# A minibinder against a Bet v I/major latex protein domain

Our target is a Bet v I/major latex protein domain-containing protein from Pentapetalae: MEGKKWEGKVSTRLRRARAKQIWSLFKDFFNLHKWFSGLETSYGIYGSNGELGCIRYCLGGSIPSSDGCAAWSKEKLIAIDEINLSLSYEIVGSNIGFNSYVSTIRVSPADNGDGCMIEWSFVVDPVNGLNVEDLVTKYKLGLESMAKKMEEALNY

Our starting point is a 68-residue minibinder: SDYSSDESIEERARELIRRLVRRMKAAAPPNASGEDLRRAALQLIGFLFWDLPAETIQEVVREVLREN

The two are predicted to dock like this:
């Protein structure tokens, strides 16, 4: 039986970085770990970086003890739009219980011409042990943190 | 206003982790071991909270799992 899917959308404003600068960082698909410090690493396992159909492997933060099993995901780029600066990816394998997961990133110029906006949305089957409000809150916090790291890396 | 500092992001993340672990603990099957709960919590939360060190996540998880 198909249950109701969870949907969430968060956004953040970057005051200085321009949309195409931020877009180039997201297009560097295999290097997601640069912006998410909880990822120990990420790298390409299929296809060419940033091309439709490529797959990245993402390894979550390791548990210091040897008895831990780190979270991981394999994420496929399923849509990319260089004109509208958006991309979508899906999880094609993981050990974190996300099923039928699709996420979309869009970067757009700010209305006043300074800086840009990042929108991050997801669609996923209900996740055991979570509720959708908590997942949205986690996405907002992660987006805020990532945006700060990106602007720092661009020397703003 | 609506902008978060690094310290504010971490505090909000810790509180969210506590809420998630409490919910996982409350929803666990009656026969789940404490070690099974710890591993499941660390695996899911470690991946989901990419701005906290692994040690910090482990600390919060242990604190919640010790609660009555």
């Amino acid at each position: 039986m198909e249950g109701k899917k969870w949907e969430g959308k968060v956004s953040t404003r970057l005051r200085r970085a321009r949309a195409k600068q931020i877009w180039s960082l997201f297009k560097d698909f295999f290097n997601l770990h640069k912006w998410f410090s909880g990822l120990e690493t990420s790298y390409g396992i299929y296809g060419s970086n940033g091309e439709l159909g490529c797959i990245r492997y993402c390894l979550g933060g390791s548990i210091p003890s040897s008895d831990g099993c780190a979270a991981w995901s394999k994420e496929k780029l399923i849509a990319i739009d260089e004109i509208n600066l958006s991309l979508s990816y899906e999880i094609v394998g993981s050990n974190i219980g996300f099923n039928s997961y699709v996420s979309t990133i869009r970067v757009s110029p700010a209305d006043n011409g300074d800086g840009c906006m990042i929108e991050w949305s997801f669609v996923v089957d209900p996740v055991n042990g979570l509720n959708v409000e908590d997942l949205v809150t986690k996405y907002k916090l992660g987006l805020e943190s990532m945006a700060k790291k990106m602007e720092e890396a661009l020397n703003y | 206003s609506d902008y978060s500092s690094d310290e504010s992001i971490e505090e909000r993340a810790r509180e969210l982790i506590r809420r998630l672990v409490r919910r996982m603990k409350a929803a666990a099957p009656p026969n789940a071991s404490g070690e099974d709960l710890r591993r499941a919590a660390l695996q899911l939360i470690g991946f989901l909270f990419w701005d906290l060190p692994a040690e910090t996540i482990q600390e919060v998880v242990r604190e919640v799992l010790r609660e009555n």

Now the site. The binder's first helix lies along a target helix bearing Asp134, Lys138, Leu141 and Glu144. Its second helix and the following loop reach toward the target's Ile96 and Leu130. Every structure and binding outcome here is computed, not measured. Edits always name binder residues, and each round is compared with the reference, the best design so far.

## Helix faces and the rim

We begin with p.Glu35Asp, where the glutamate sits near a like charge, the target's Asp67. The variant is predicted to bind about as strongly as the reference. Asp35 has no lasting partner, so that repulsion seems to matter little.

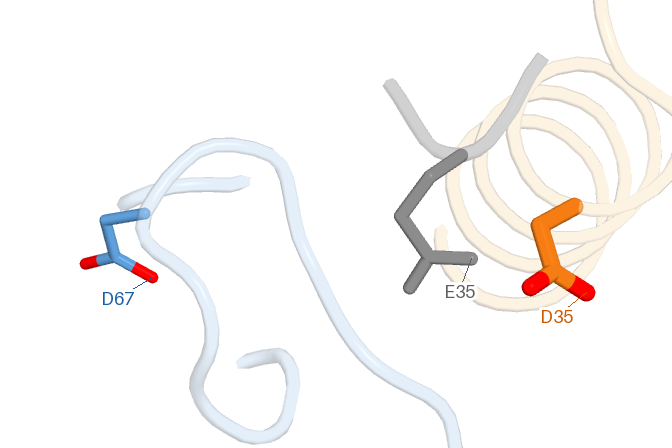
p.Glu35Asp near target Asp67, with the old side chain gray, the new one orange and target residues blue. These views use one predicted model apiece and draw its polar contacts as dashes; a bond that most other predictions lack is treated as absent in the text.

Round two combines p.Tyr3Phe, p.Arg12Leu and p.Phe47Ile. Tyr3 rests on the target's Lys148, Arg12 covers Leu141 and pairs with Glu144, and Phe47 meets Ala71, Ser73 and Ile96. Predicted binding stays level. Phe3 only grazes Glu144, Leu12 keeps Leu141, and Ile47 keeps Ile96. Binder Leu44 gains Gly129, perhaps offsetting the losses.

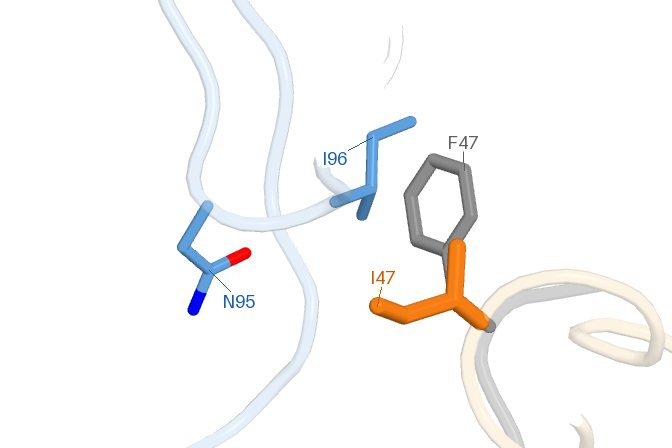
p.Phe47Ile by target Asn95 and Ile96, with the old binder overlaid on the new pose.

Next come p.Asp2Thr and p.Leu16Ile. Asp2 skims the target's Glu144, while Leu16 lies against Asp134, Thr137 and Lys138. After these edits, the binder is expected to bind more loosely. Thr2 has no partner, Ile16 retains only Thr137, and binder Asp6 loses its salt bridge to Lys148. Isoleucine's early branch may fit poorly, though we cannot separate the edits.

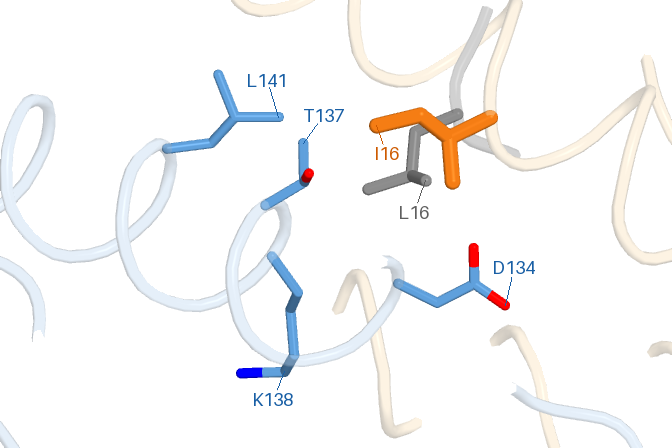
p.Leu16Ile by target Asp134, Thr137, Lys138 and Leu141.

Consider p.Gln58Arg, on the third helix, where glutamine brushes the target's Ile63 and Pro64. We expect this binder to bind about as avidly as the reference. Arg58 leans on Pro64, but its charge finds no partner.

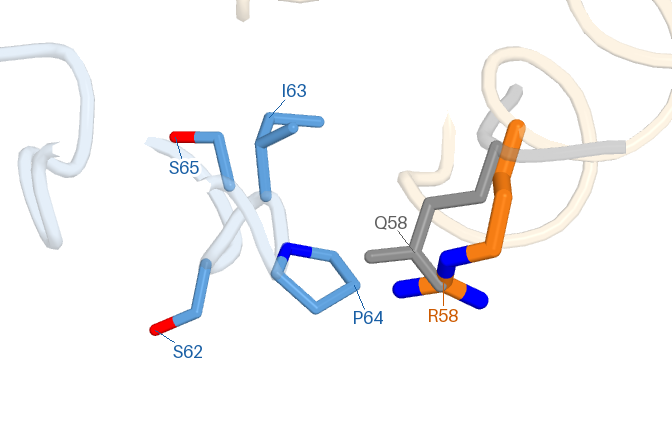
p.Gln58Arg by target Ser62, Ile63, Pro64 and Ser65.

With p.Arg12Thr, we replace the arginine that spans the target's Leu141 and Glu144. The prediction is reduced affinity. Thr12 still meets Leu141, but the salt bridge goes. Since leucine was tolerated alongside other edits, lost bulk may matter as much as lost charge. Our reference is still the starting design.

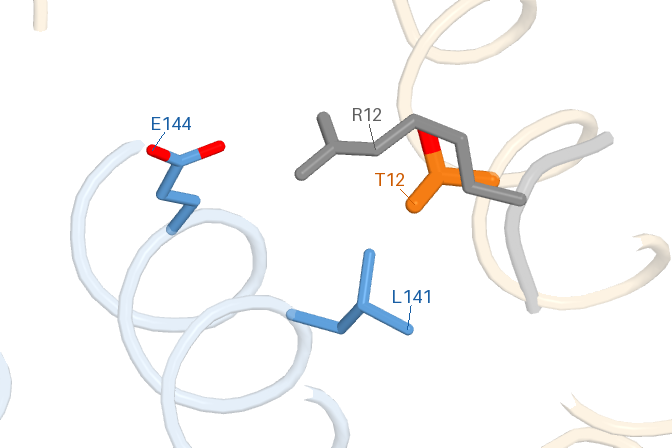
p.Arg12Thr by target Leu141 and Glu144.

## The loop and the central contacts

Round six is p.Leu52Phe, at a loop residue with no persistent target contact. All told, the variant is predicted to bind more strongly, and it becomes the reference. Phe52 just grazes the target's Gly38, too little to explain the gain.

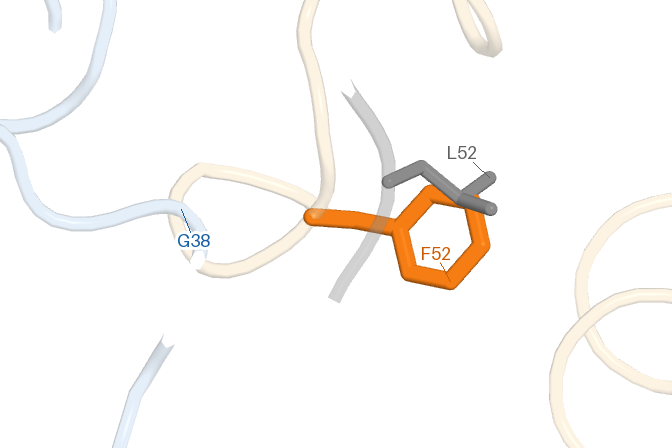
p.Leu52Phe near target Gly38.

Now we pair p.Leu20Ile with p.Phe47Ile. Leu20 touches the target's Leu130 and Asp134, and Phe47 now meets Ala71, Asn95 and Ile96. The variant is computed to bind more strongly, so both edits carry forward. Ile20 keeps its partners, while Ile47 keeps only Ile96. Better shape matching is possible, but the contacts do not show it, and neither edit is isolated.

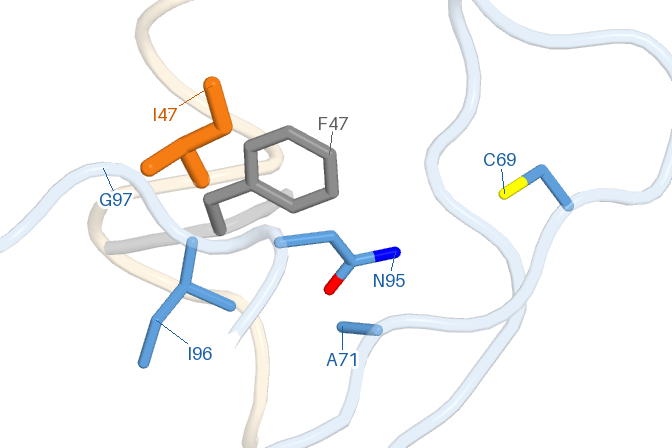
p.Phe47Ile by target Cys69, Ala71, Asn95, Ile96 and Gly97.

Then comes p.Leu16Met, at the leucine lying against the target's Asp134, Thr137 and Lys138. Modelled binding drops. Met16 has the same partners, but binder Arg19 loses its salt bridge to Asp134, and Ile20 leaves Leu130. Leucine's shape may help seat its neighbors.

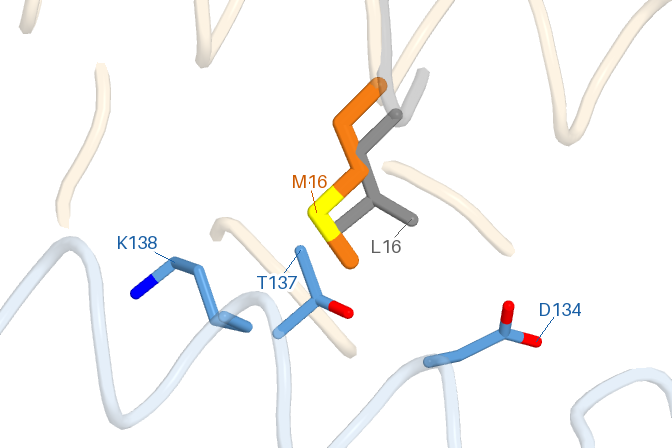
p.Leu16Met by target Asp134, Thr137 and Lys138.

Take p.Ala13Lys, where alanine scarcely reaches the target's Leu141. Afterward the binder is predicted to bind as before, and the reference stands. Lys13 only skims Leu141 and Ser145, so its extra length apparently adds little.

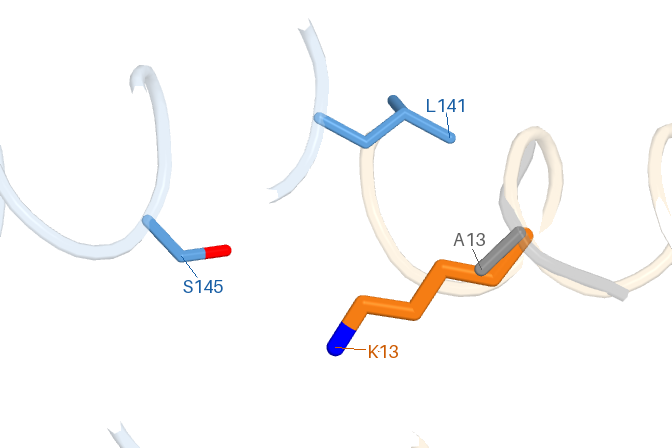
p.Ala13Lys near target Leu141 and Ser145.

Round ten brings p.Ile9Arg and p.Leu44Gln. Ile9 contacts the target's Leu141, Glu144 and Ser145, and Leu44 covers Gly129 and Leu130. This binder is expected to bind about as avidly as the reference, which stays. Arg9 keeps those partners but approaches the like-charged Lys148. Gln44 keeps Leu130 and hydrogen-bonds to the Asn128 backbone. Gains and costs may cancel.

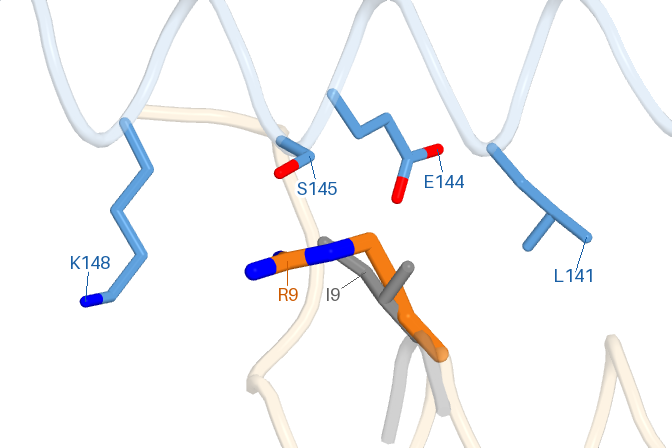
p.Ile9Arg by target Leu141, Glu144, Ser145 and Lys148.

Next we have p.Arg12Asn, p.Leu16Lys and p.Gln58Leu. Arg12 holds the target's Leu141 and Glu144, Leu16 meets Asp134, Thr137 and Lys138, and Gln58 rests on Pro64. The set is computed to reduce affinity. The binder repositions, Asn12 loses contact, Lys16 forms a salt bridge with Asp134, and Leu58 keeps Pro64. The new bridge probably cannot replace the first helix's lost packing.

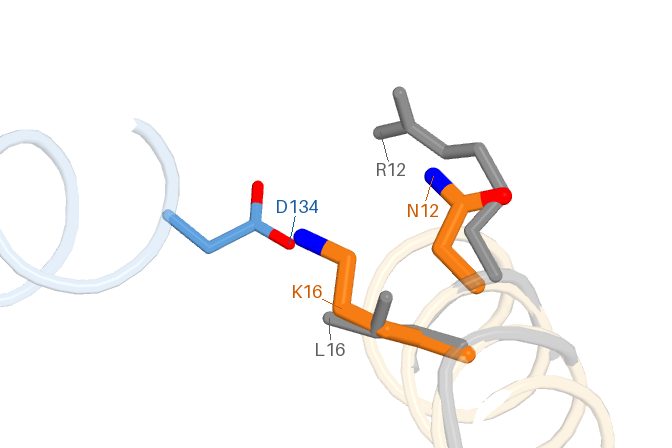
p.Leu16Lys and p.Arg12Asn with target Asp134, the old binder overlaid on the new pose.

In p.Ser4Ala with p.Leu48Val, the serine brushes the target's Lys148 and the leucine meets Leu130 and Lys138. All told, we expect no difference in binding, and the reference is unchanged. Ala4 remains peripheral, and Val48 keeps only Leu130, which may be enough.

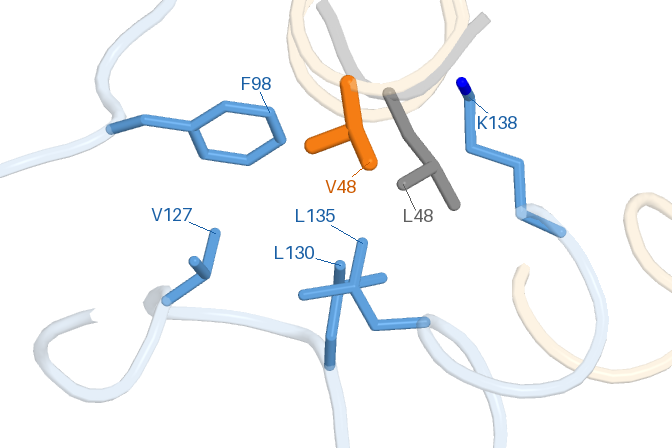
p.Leu48Val by target Phe98, Val127, Leu130, Leu135 and Lys138.

## The N-terminus and the target's loops

Round thirteen joins p.Tyr3Trp, p.Ile9Asn and p.Leu44Ala. Tyr3 now has no regular partner, Ile9 contacts the target's Leu141, Glu144 and Ser145, and Leu44 covers Gly129 and Leu130. The variant is predicted to bind more strongly and becomes the reference. Trp3 grazes Ser37, Asn9 makes only light contact, and Ala44 keeps both partners. The binder resettles, with its Arg23 hydrogen-bonding to the Gly129 backbone and Ile47 reaching Gly97. Smaller side chains may permit this seating, though no edit earns the credit alone.

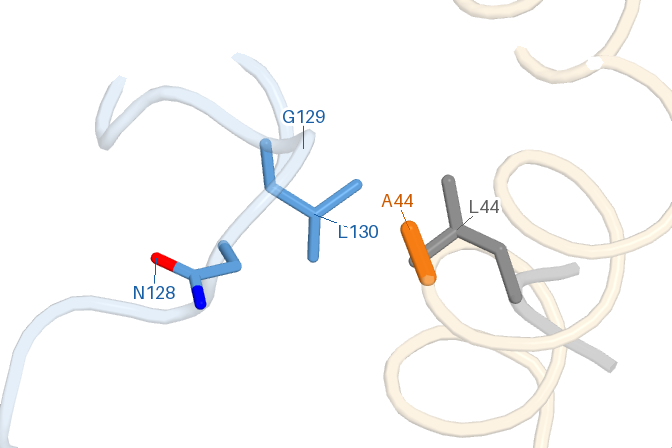
p.Leu44Ala by target Asn128, Gly129 and Leu130.

Now come p.Ser4Leu, p.Ala13Gln and p.Gln58Glu. Ser4 is unengaged, Ala13 skims the target's Leu141, and Gln58 rests on Pro64 and hydrogen-bonds to its backbone. Predicted binding rises, and all three carry forward. Leu4 brushes Leu141 and Lys148, Gln13 covers Leu141 and hydrogen-bonds to Lys138, and Glu58 bonds to the Ser65 backbone. Binder Trp3 gains Thr12 and Leu14, and Asp2 pairs with Arg15. Together these plausibly outweigh Arg12's lost bridge to Glu144.

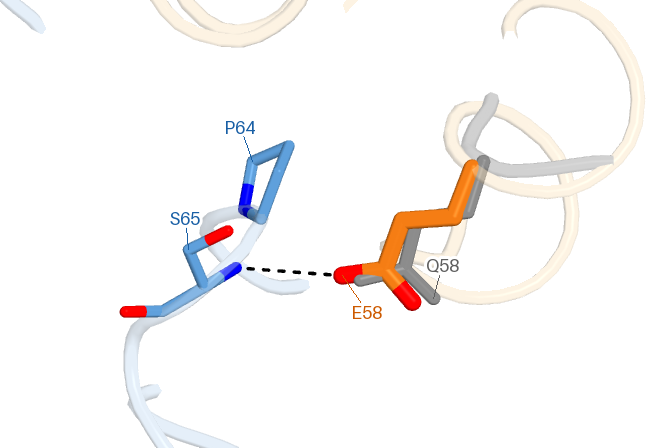
p.Gln58Glu by target Pro64 and Ser65.

With p.Ala44Glu, we change the alanine against the target's Gly129 and Leu130. The binder is modelled to bind more loosely. Glu44 loses Leu130, and binder Phe52 and Ala54 lose their backbone hydrogen bonds to Ser62. Leucine and glutamine were accommodated earlier, so charge beside this nonpolar spot is a likelier problem than size alone.

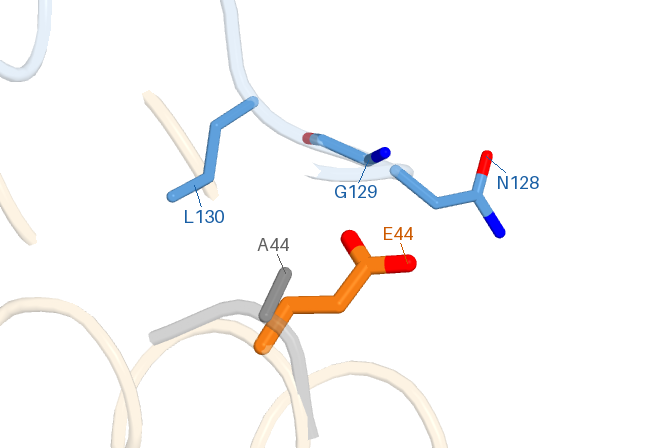
p.Ala44Glu by target Asn128, Gly129 and Leu130.

Round sixteen combines p.Arg23Asn and p.Trp50Val. Arg23 bonds to the target's Gly129 backbone and pairs with Asp134. Trp50 nestles among Leu39, Gly60, Ala71, Ser73 and Ile96, with a backbone bond to Gly61. This binder is expected to bind less avidly than the reference. Asn23 merely grazes Asn131, Val50 keeps only Gly61, Ala71 and Ile96, and the Ser62 bonds disappear. Both a lost salt bridge and an underfilled pocket could contribute.

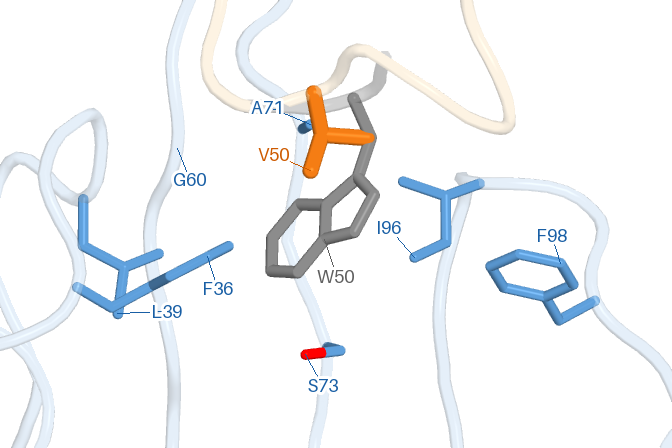
p.Trp50Val among target Phe36, Leu39, Gly60, Ala71, Ser73, Ile96 and Phe98.

Then there is p.Phe52Tyr, at a residue whose backbone bonds to that of the target's Ser62. The edit is predicted to be affinity-neutral, so Phe52 stays. Tyr52 keeps that bond, which presumably has no need of the added hydroxyl.

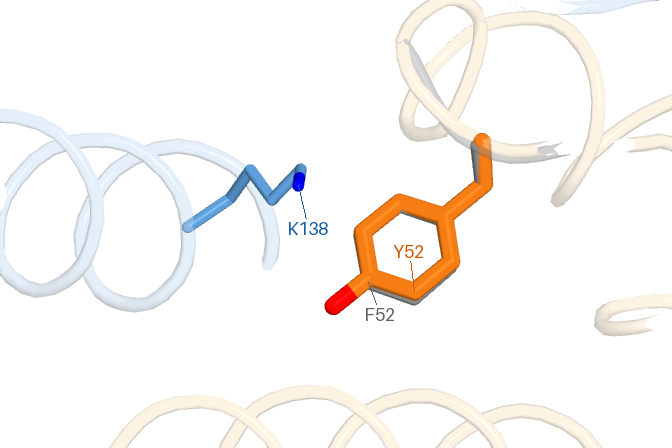
p.Phe52Tyr near target Lys138.

## What the target wants

Our best design comes from round fourteen, with a confidently modelled interface and far better predicted binding than the start: SDWLSDESNEERQRELIRRIVRRMKAAAPPNASGEDLRRAALQAIGILFWDFPAETIEEVVREVLREN

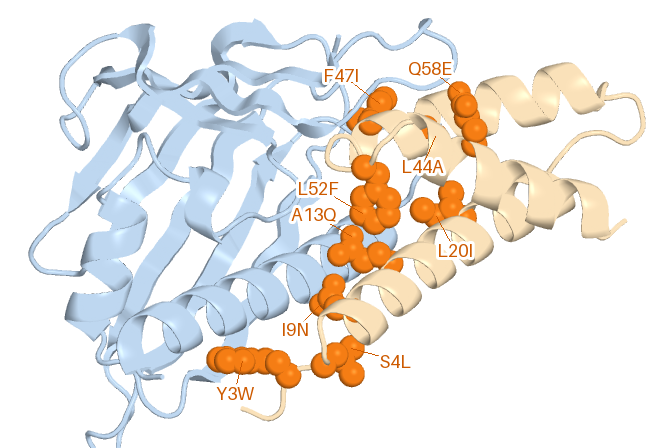
The final complex, target pale blue and binder pale orange, with side chains that differ from the start as orange spheres.

The predictions favor a nonpolar center. Binder Ile20, Ala44 and Leu48 gather around the target's Leu130, Ile47 meets Ile96 and Phe98, and the large Trp50 occupies the pocket by Leu39 and Ala71. An aromatic residue suits position 52, whose backbone joins the target's Ser62.

Along the target helix, they favor leucine at binder position 16, a long side chain at 12 over Leu141, and Gln13 reaching Lys138. Charges are matched: binder Arg19 and Arg23 with Asp134, Asp51 with Lys138, Asp6 with Lys148, and Asp2 with Arg15. Binder Trp3 extends the interface to Leu14 and Ala147. Many of these choices arrived together or were never varied, so their individual worth is uncertain.

The predictions argue against replacing Leu16, putting a short polar residue at 12 or glutamate at 44, and shrinking Arg23 and Trp50 together.